Biochemist: The target is an FeS cluster biogenesis domain-containing protein from Lactobacillales: MEIWFSETAKDKLLKLMNEKGLTDVFFVMDYADGDSPFYDEGGGCHCQVNEKYHLVILKKEEESTLHRKFDKLLETNLGKVYVSSRYEMMFDQKNVVDYSVDKYGFYLKSEAGILSMRLNIDFIA

The starting minibinder is: SEERRALELAYREYKMGPFPKLQSRLEKLEDAGDPADAGEIANTEKQIAEVKRIIRELKARLAQ

Structure prediction before any mutation:
Amino acid sequence: MEIWFSETAKDKLLKLMNEKGLTDVFFVMDYADGDSPFYDEGGGCHCQVNEKYHLVILKKEEESTLHRKFDKLLETNLGKVYVSSRYEMMFDQKNVVDYSVDKYGFYLKSEAGILSMRLNIDFIA
Amino acid sequence: SEERRALELAYREYKMGPFPKLQSRLEKLEDAGDPADAGEIANTEKQIAEVKRIIRELKARLAQ
Repeated sequence: MEIWFSETAKDKLLKLMNEKGLTDVFFVMDYADGDSPFYDEGGGCHCQVNEKYHLVILKKEEESTLHRKFDKLLETNLGKVYVSSRYEMMFDQKNVVDYSVDKYGFYLKSEAGILSMRLNIDFIA
Repeated sequence: SEERRALELAYREYKMGPFPKLQSRLEKLEDAGDPADAGEIANTEKQIAEVKRIIRELKARLAQ
């Protein structure tokens, strides 16, 4: 299983990270079906949306306290991405984070088609 | 073709429905730590293995 970023998605993410002053980060690709350690159950504003795939951006110093469930490390063209091996079936062999101006955002696709029409980007820490 | 569209639908339905729900159920049972749930844990693990097998077969058929 691989995760890659299109050049457009990579450039957009690097720009967002730079605007937030984030230079030394790692990522989690989280499939959250109500049990994510990053989100409150039933939380406020947008937590109830049915978009289950989240790209979580964390500062490098948080790597040592990363939840145990994120036990698989992938090296990508944007850096380290952790996933849960228990949820690997929710991905395909080659997964691509892409950015679509026409759809106004990030999405996740694979060799089997679109996995998520909208990929949530979450900055934590 | 109509047959290929049916395979694609089945693949996504198994992947997006039964698999993540069974996996979440297993995690909840494990987190509860009740020895009385050992039979249900084993049954859930068996169901997950069968759904994974079905998903792999559907993906292999779609690759041809």

How does it sit on the target?

Structural biologist: It has no dependable placement. All structures and binding outcomes here are computed rather than measured.

Biochemist: What happens with lysine in place of the binder's Phe19 and glutamine in place of Glu30?

Structural biologist: The design ranks lower than the start, which remains the current lead. Both positions lie in the first helix, but neither design docks reliably, so contacts cannot explain the difference.

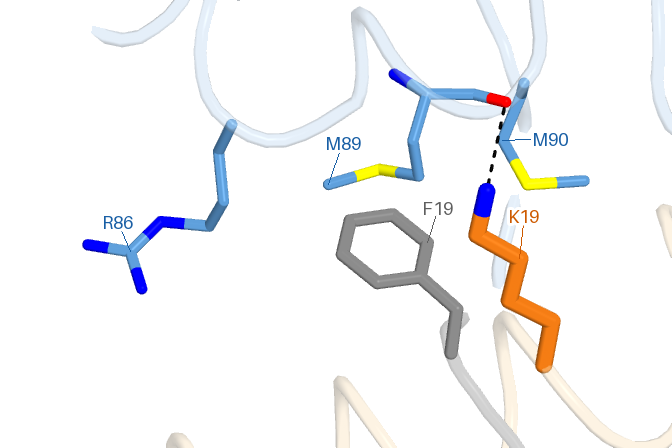
Lysine in place of Phe19, with the old side chain gray, the new one orange, and target Arg86, Met89 and Met90 blue. Throughout, dashed lines are the polar contacts of just the one model drawn; only those that persist from model to model count as bonds in the text.

Biochemist: And asparagine in place of Glu13, with alanine in place of Pro20?

Structural biologist: This ranks higher and becomes the current lead. A credible pose appears, with Ala20 against target Tyr31, while Asn13 makes no lasting contact. Removing proline may regularize the first helix, though the two effects are not separated.

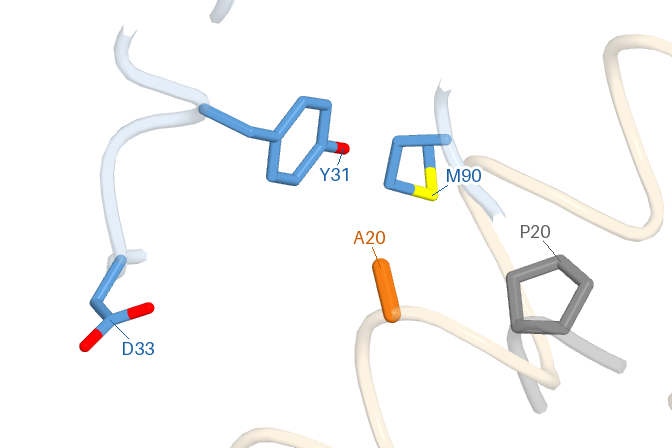
Alanine in place of Pro20, with target Tyr31, Asp33 and Met90.

Biochemist: Methionine in place of Gln23 and arginine in place of Ser24?

Structural biologist: Predicted binding is weaker. Met23 lies against target Arg86 and Tyr87 as glutamine does, and Arg24 forms a salt bridge to target Asp33, which serine only grazes. However, binder Glu27 and Asp31 lose their bridges to target Arg86, which may outweigh that gain.

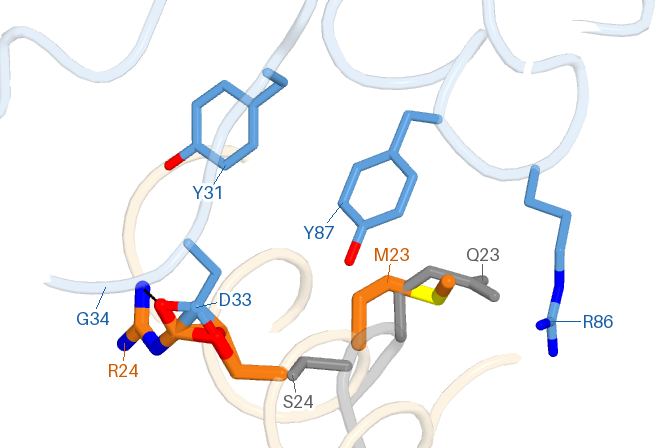
Arginine in place of Ser24 and methionine in place of Gln23, with target Asp33, Arg86 and Tyr87.

Biochemist: Proline in place of Leu9 and arginine in place of Asp31?

Structural biologist: That underperforms in silico. Position 9 has no stable contact either way, but proline can distort a helix. Arg31 gives up aspartate's salt bridge to target Arg86, another plausible cost.

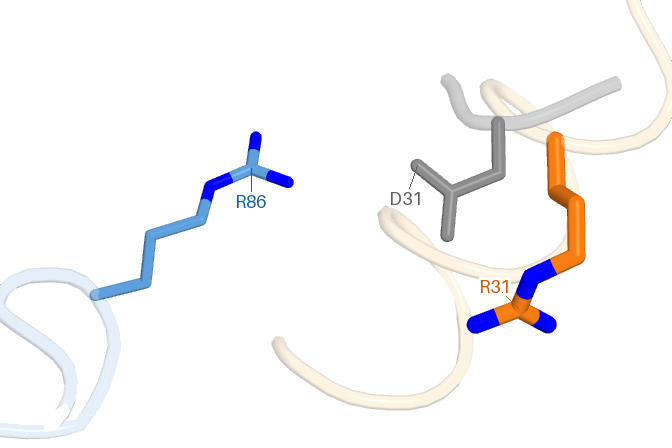
Arginine in place of Asp31, with target Arg86.

Biochemist: What about arginine in place of both Ser24 and Lys59?

Structural biologist: It comes out behind in the prediction. Arg24 meets target Asp33 but brings positive charge near target Lys69. On the second helix, Arg59 keeps lysine's bridge to target Asp92, trading the one to Glu111 for a hydrogen bond to Phe91's backbone. Both Arg24 designs trail, suggesting a poor fit there.

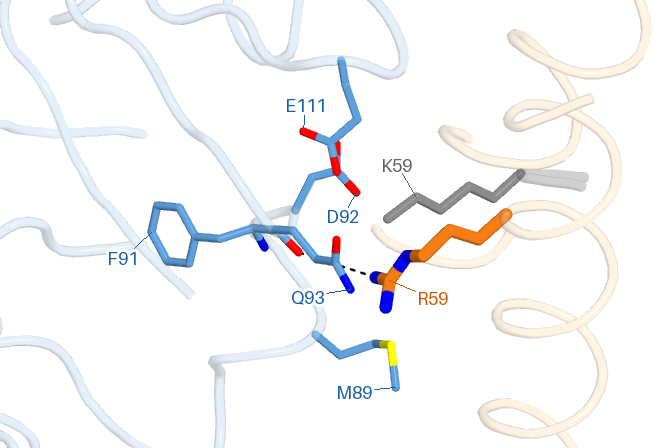
Arginine in place of Lys59, with target Phe91, Asp92 and Glu111.

Biochemist: Tyrosine in place of Asn13 and leucine in place of Ile55?

Structural biologist: The design ranks far lower and has no reliable pose. In the current lead, Ile55 rests on target Met89 and Asn13 lacks a regular partner. Either altered branching or aromatic bulk could be responsible.

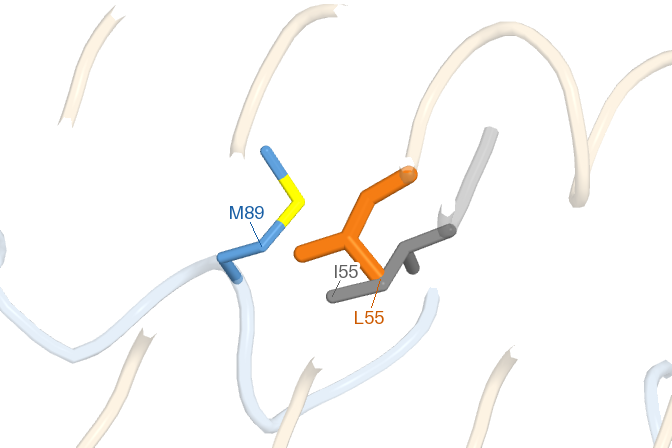
Leucine in place of Ile55, with target Met89.

Biochemist: Isoleucine in place of Lys15 and phenylalanine in place of Pro18?

Structural biologist: Predicted binding is much stronger, and both substitutions carry forward. Neither new residue holds a target contact, and Lys15's links to target Met89, Met90 and Asp92 disappear. The binder shifts, so its Arg5 hydrogen-bonds to the backbone of target Ala112 and its Leu9 settles on Ala112 and Gly113. Losing another proline may let the first helix seat better.

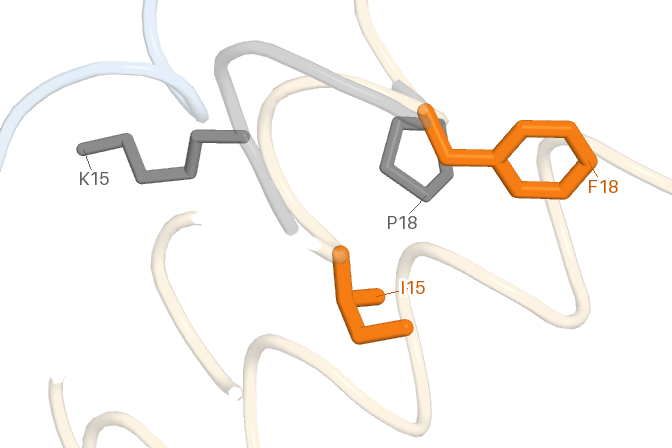
Isoleucine in place of Lys15 and phenylalanine in place of Pro18, with the old binder overlaid on the new pose.

Biochemist: Isoleucine in place of Gly17, valine in place of Lys21 and leucine in place of Ile55?

Structural biologist: This falls far behind in the prediction. Ile17 loses glycine's light touch on target Tyr31 and Met90, and Val21 cannot keep the salt bridge to target Asp33. Leu55 still meets target Met89, but the pose moves and binder Leu9 loses its packing.

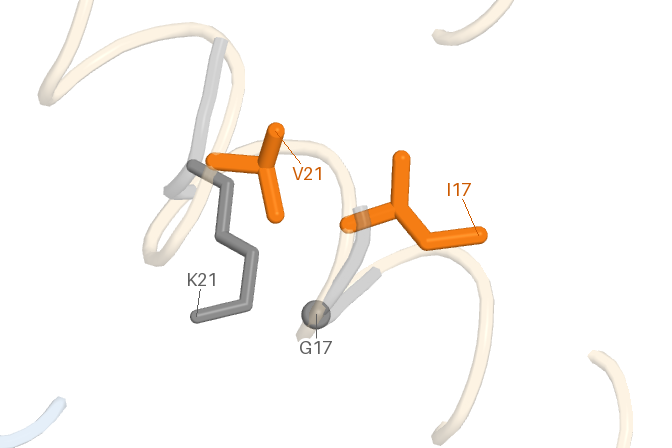
Isoleucine in place of Gly17 and valine in place of Lys21, with the old binder overlaid on the new pose.

Biochemist: Arginine in place of Met16, glutamine in place of Phe19 and histidine in place of Lys21?

Structural biologist: Together they are predicted to destabilize the complex greatly, leaving no clear placement. In the current lead, Met16 covers target Met90, Phe19 covers Met89 and Met90, and Lys21 pairs with target Asp33. Polar replacements probably suit that greasy methionine patch poorly.

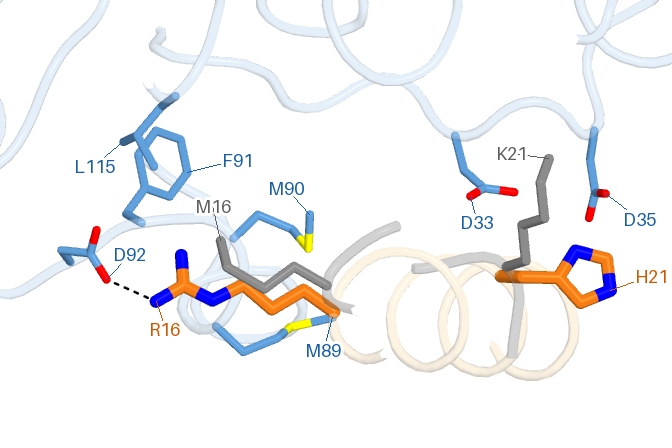
Arginine in place of Met16 and histidine in place of Lys21, with target Asp33 and Met90.

Biochemist: Glutamate in place of Met16 and methionine in place of Ile55?

Structural biologist: It ranks much lower. They still touch target Met90 and Met89, respectively, but the binder shifts, and its Arg5 and Leu9 let go of target Ala112. Placing a carboxylate against a nonpolar surface may be costly.

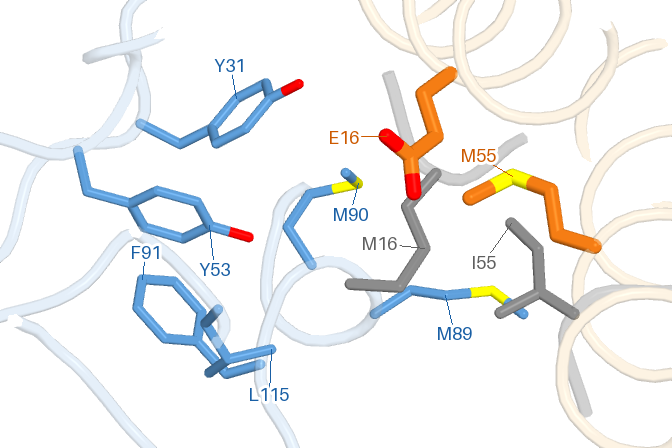
Glutamate in place of Met16 and methionine in place of Ile55, with target Met89 and Met90.

Biochemist: Methionine in place of Arg5, tryptophan in place of Leu9 and phenylalanine in place of Arg12?

Structural biologist: Predicted binding is far weaker, and the pose becomes uncertain. The new side chains cannot reproduce Arg5's hydrogen bond to target Ala112 or Arg12's salt bridge to target Asp92. Tryptophan may also be too large for leucine's spot.

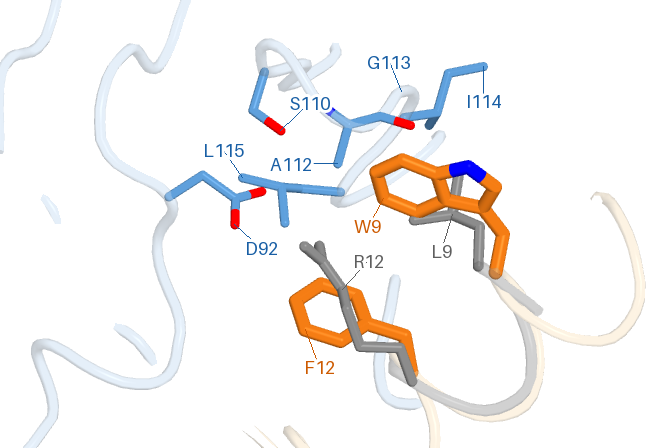
Tryptophan in place of Leu9 and phenylalanine in place of Arg12, overlaid on the earlier pose, with target Asp92, Ala112 and Gly113.

Biochemist: Lysine in place of Glu27 and isoleucine in place of Ala63?

Structural biologist: The pair underperforms in silico. Lys27 still touches target Arg86 but loses glutamate's salt bridge to it and the hydrogen bond to target Tyr87. Ile63 meets target Glu111 more fully than alanine, apparently without offsetting the charge reversal.

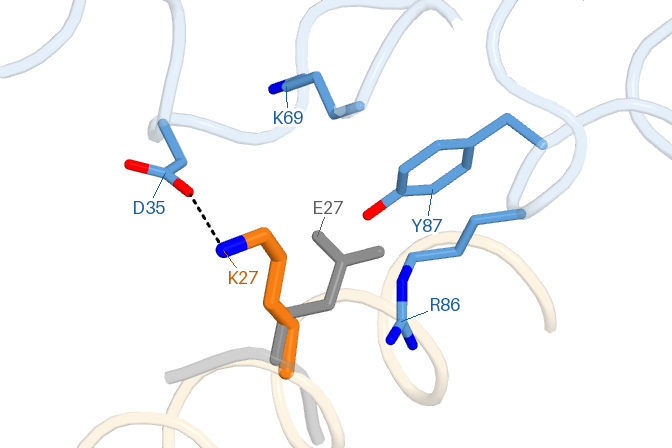
Lysine in place of Glu27, with target Lys69, Arg86 and Tyr87.

Biochemist: Isoleucine in place of Leu9, valine in place of Phe19 and glycine in place of Lys21?

Structural biologist: That ranks far lower. Ile9 only brushes target Ala112, Val19 reaches target Met89 but no longer Met90, and Gly21 loses the bridge to target Asp33. Thinning several contacts at once likely adds up.

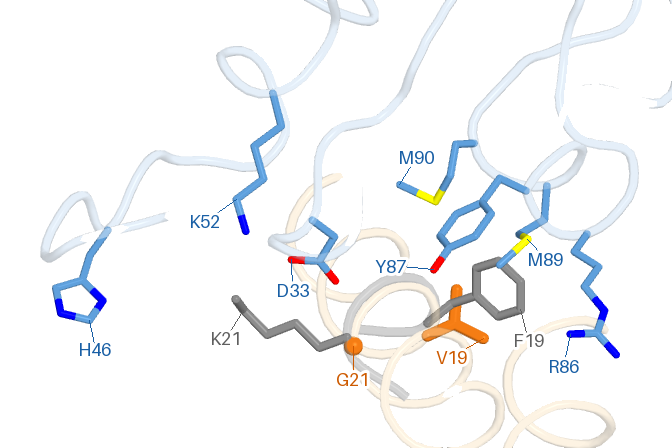
Valine in place of Phe19 and glycine in place of Lys21, with target Asp33, Met89 and Met90.

Biochemist: Lysine in place of Ile15, proline in place of Ala20 and arginine in place of Lys59?

Structural biologist: It underperforms heavily in silico, with no trustworthy pose. In the current lead, Ala20 nestles against target Tyr31, Tyr87 and Met90, and Lys59 hydrogen-bonds to the target backbone at Met89 and Phe91. Proline may bend the helix at the interface, although the other substitutions could contribute.

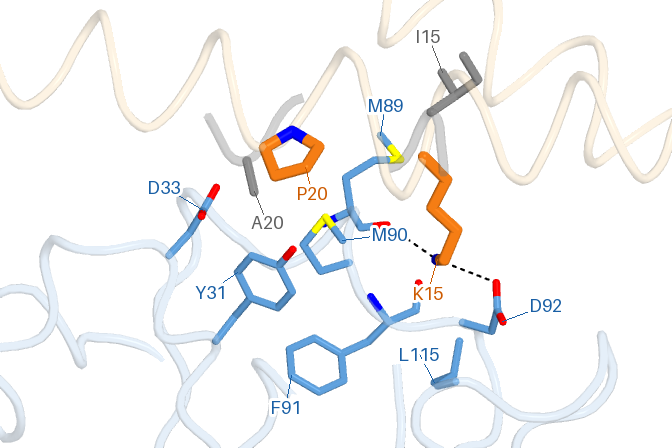
Proline in place of Ala20 and lysine in place of Ile15, with target Tyr31, Met89 and Met90.

Biochemist: Lysine in place of Gly17, methionine in place of Gln23 and tryptophan in place of Glu30?

Structural biologist: This comes out ahead in the prediction and becomes the current lead. Trp30 lies against target Arg86, which glutamate hardly reaches, while positions 17 and 23 keep their contacts. Binder Lys21 and Glu27 gain salt bridges to target Glu51 and Lys69, respectively. An aromatic ring suits arginine's flat, charged group, but no substitution earns the credit alone.

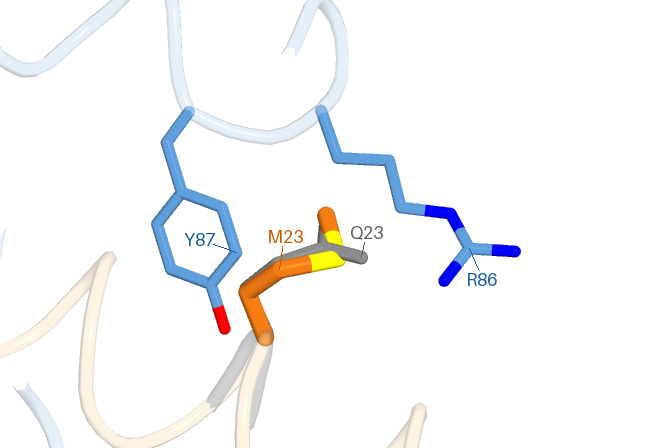
Methionine in place of Gln23, with target Arg86 and Tyr87.

Biochemist: Tyrosine in place of both Met16 and Met23?

Structural biologist: Predicted binding is much weaker, and no definite pose remains. Flexible Met16 fits against target Met90, and Met23 against target Arg86 and Tyr87. A rigid ring may crowd either site.

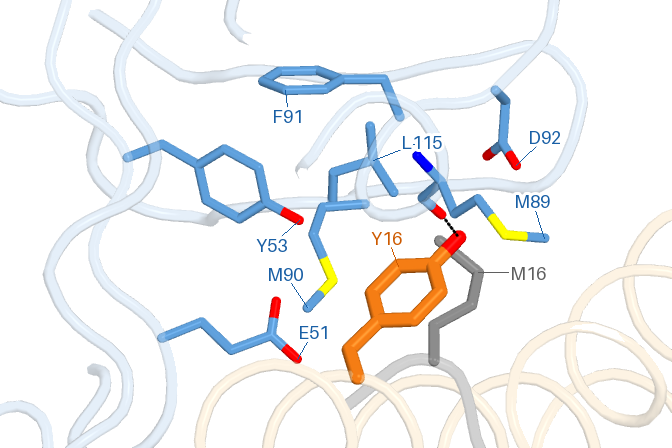
Tyrosine in place of Met16, with target Tyr53, Met90 and Leu115.

Biochemist: Isoleucine in place of Arg12, asparagine in place of Phe19 and valine in place of Ile55?

Structural biologist: These are predicted to destabilize the complex severely, and docking becomes unreliable. Ile12 lacks the charge that pairs with target Asp92, while the smaller Asn19 and Val55 probably cover target Met89 less well.

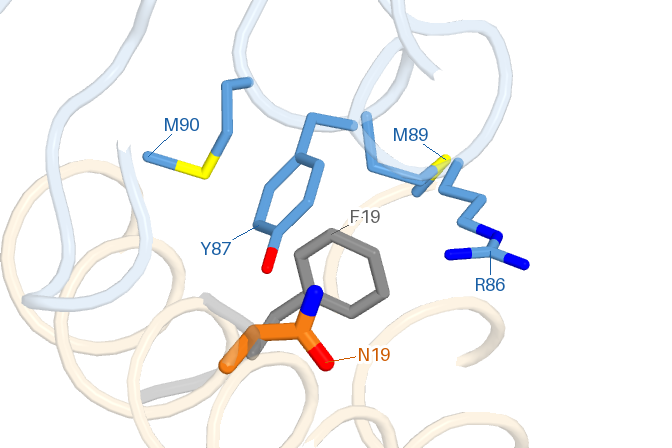
Asparagine in place of Phe19, overlaid on the earlier pose, with target Tyr87, Met89 and Met90.

Biochemist: Which design is best overall?

Structural biologist: The one carrying Asn13, Ile15, Lys17, Phe18, Ala20, Met23 and Trp30, which ranks far higher than the start and has a confidently predicted interface: SEERRALELAYRNYIMKFFAKLMSRLEKLWDAGDPADAGEIANTEKQIAEVKRIIRELKARLAQ

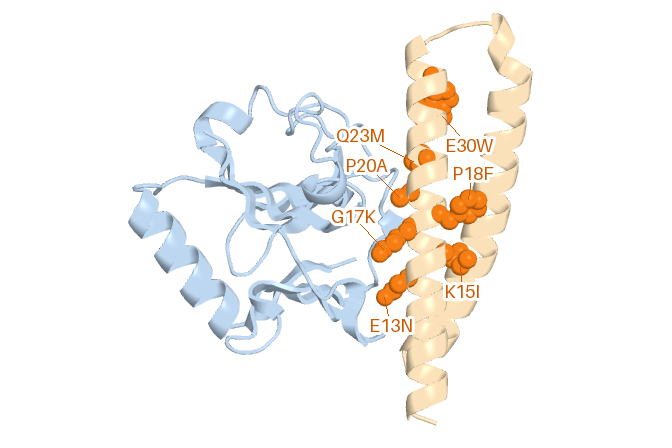
The final complex, with the target pale blue, the binder pale orange and side chains that differ from the start as orange spheres.

Biochemist: So what does this target want from a binder?

Structural biologist: The predictions favor nonpolar cover for target Met89 and Met90: flexible Met16, aromatic Phe19, small Ala20 and branched Ile55. Binder Leu9 rests on the target's Ala112 and Gly113, and binder Met23 and Trp30 lie against its Arg86.

Around that core, they favor complementary charges: Glu27 for target Lys69 and Arg86, Arg12 for target Asp92, and Lys21 for target Glu51. Binder Arg5, Asn13 and Lys59 supply hydrogen bonds to the target backbone.

Because the substitutions come in groups, individual preferences remain inferences. Still, the predictions argue against proline in the first helix, charge or extra bulk at binder position 16, small or polar residues at 19, and positive charge at 24, 27 or 31.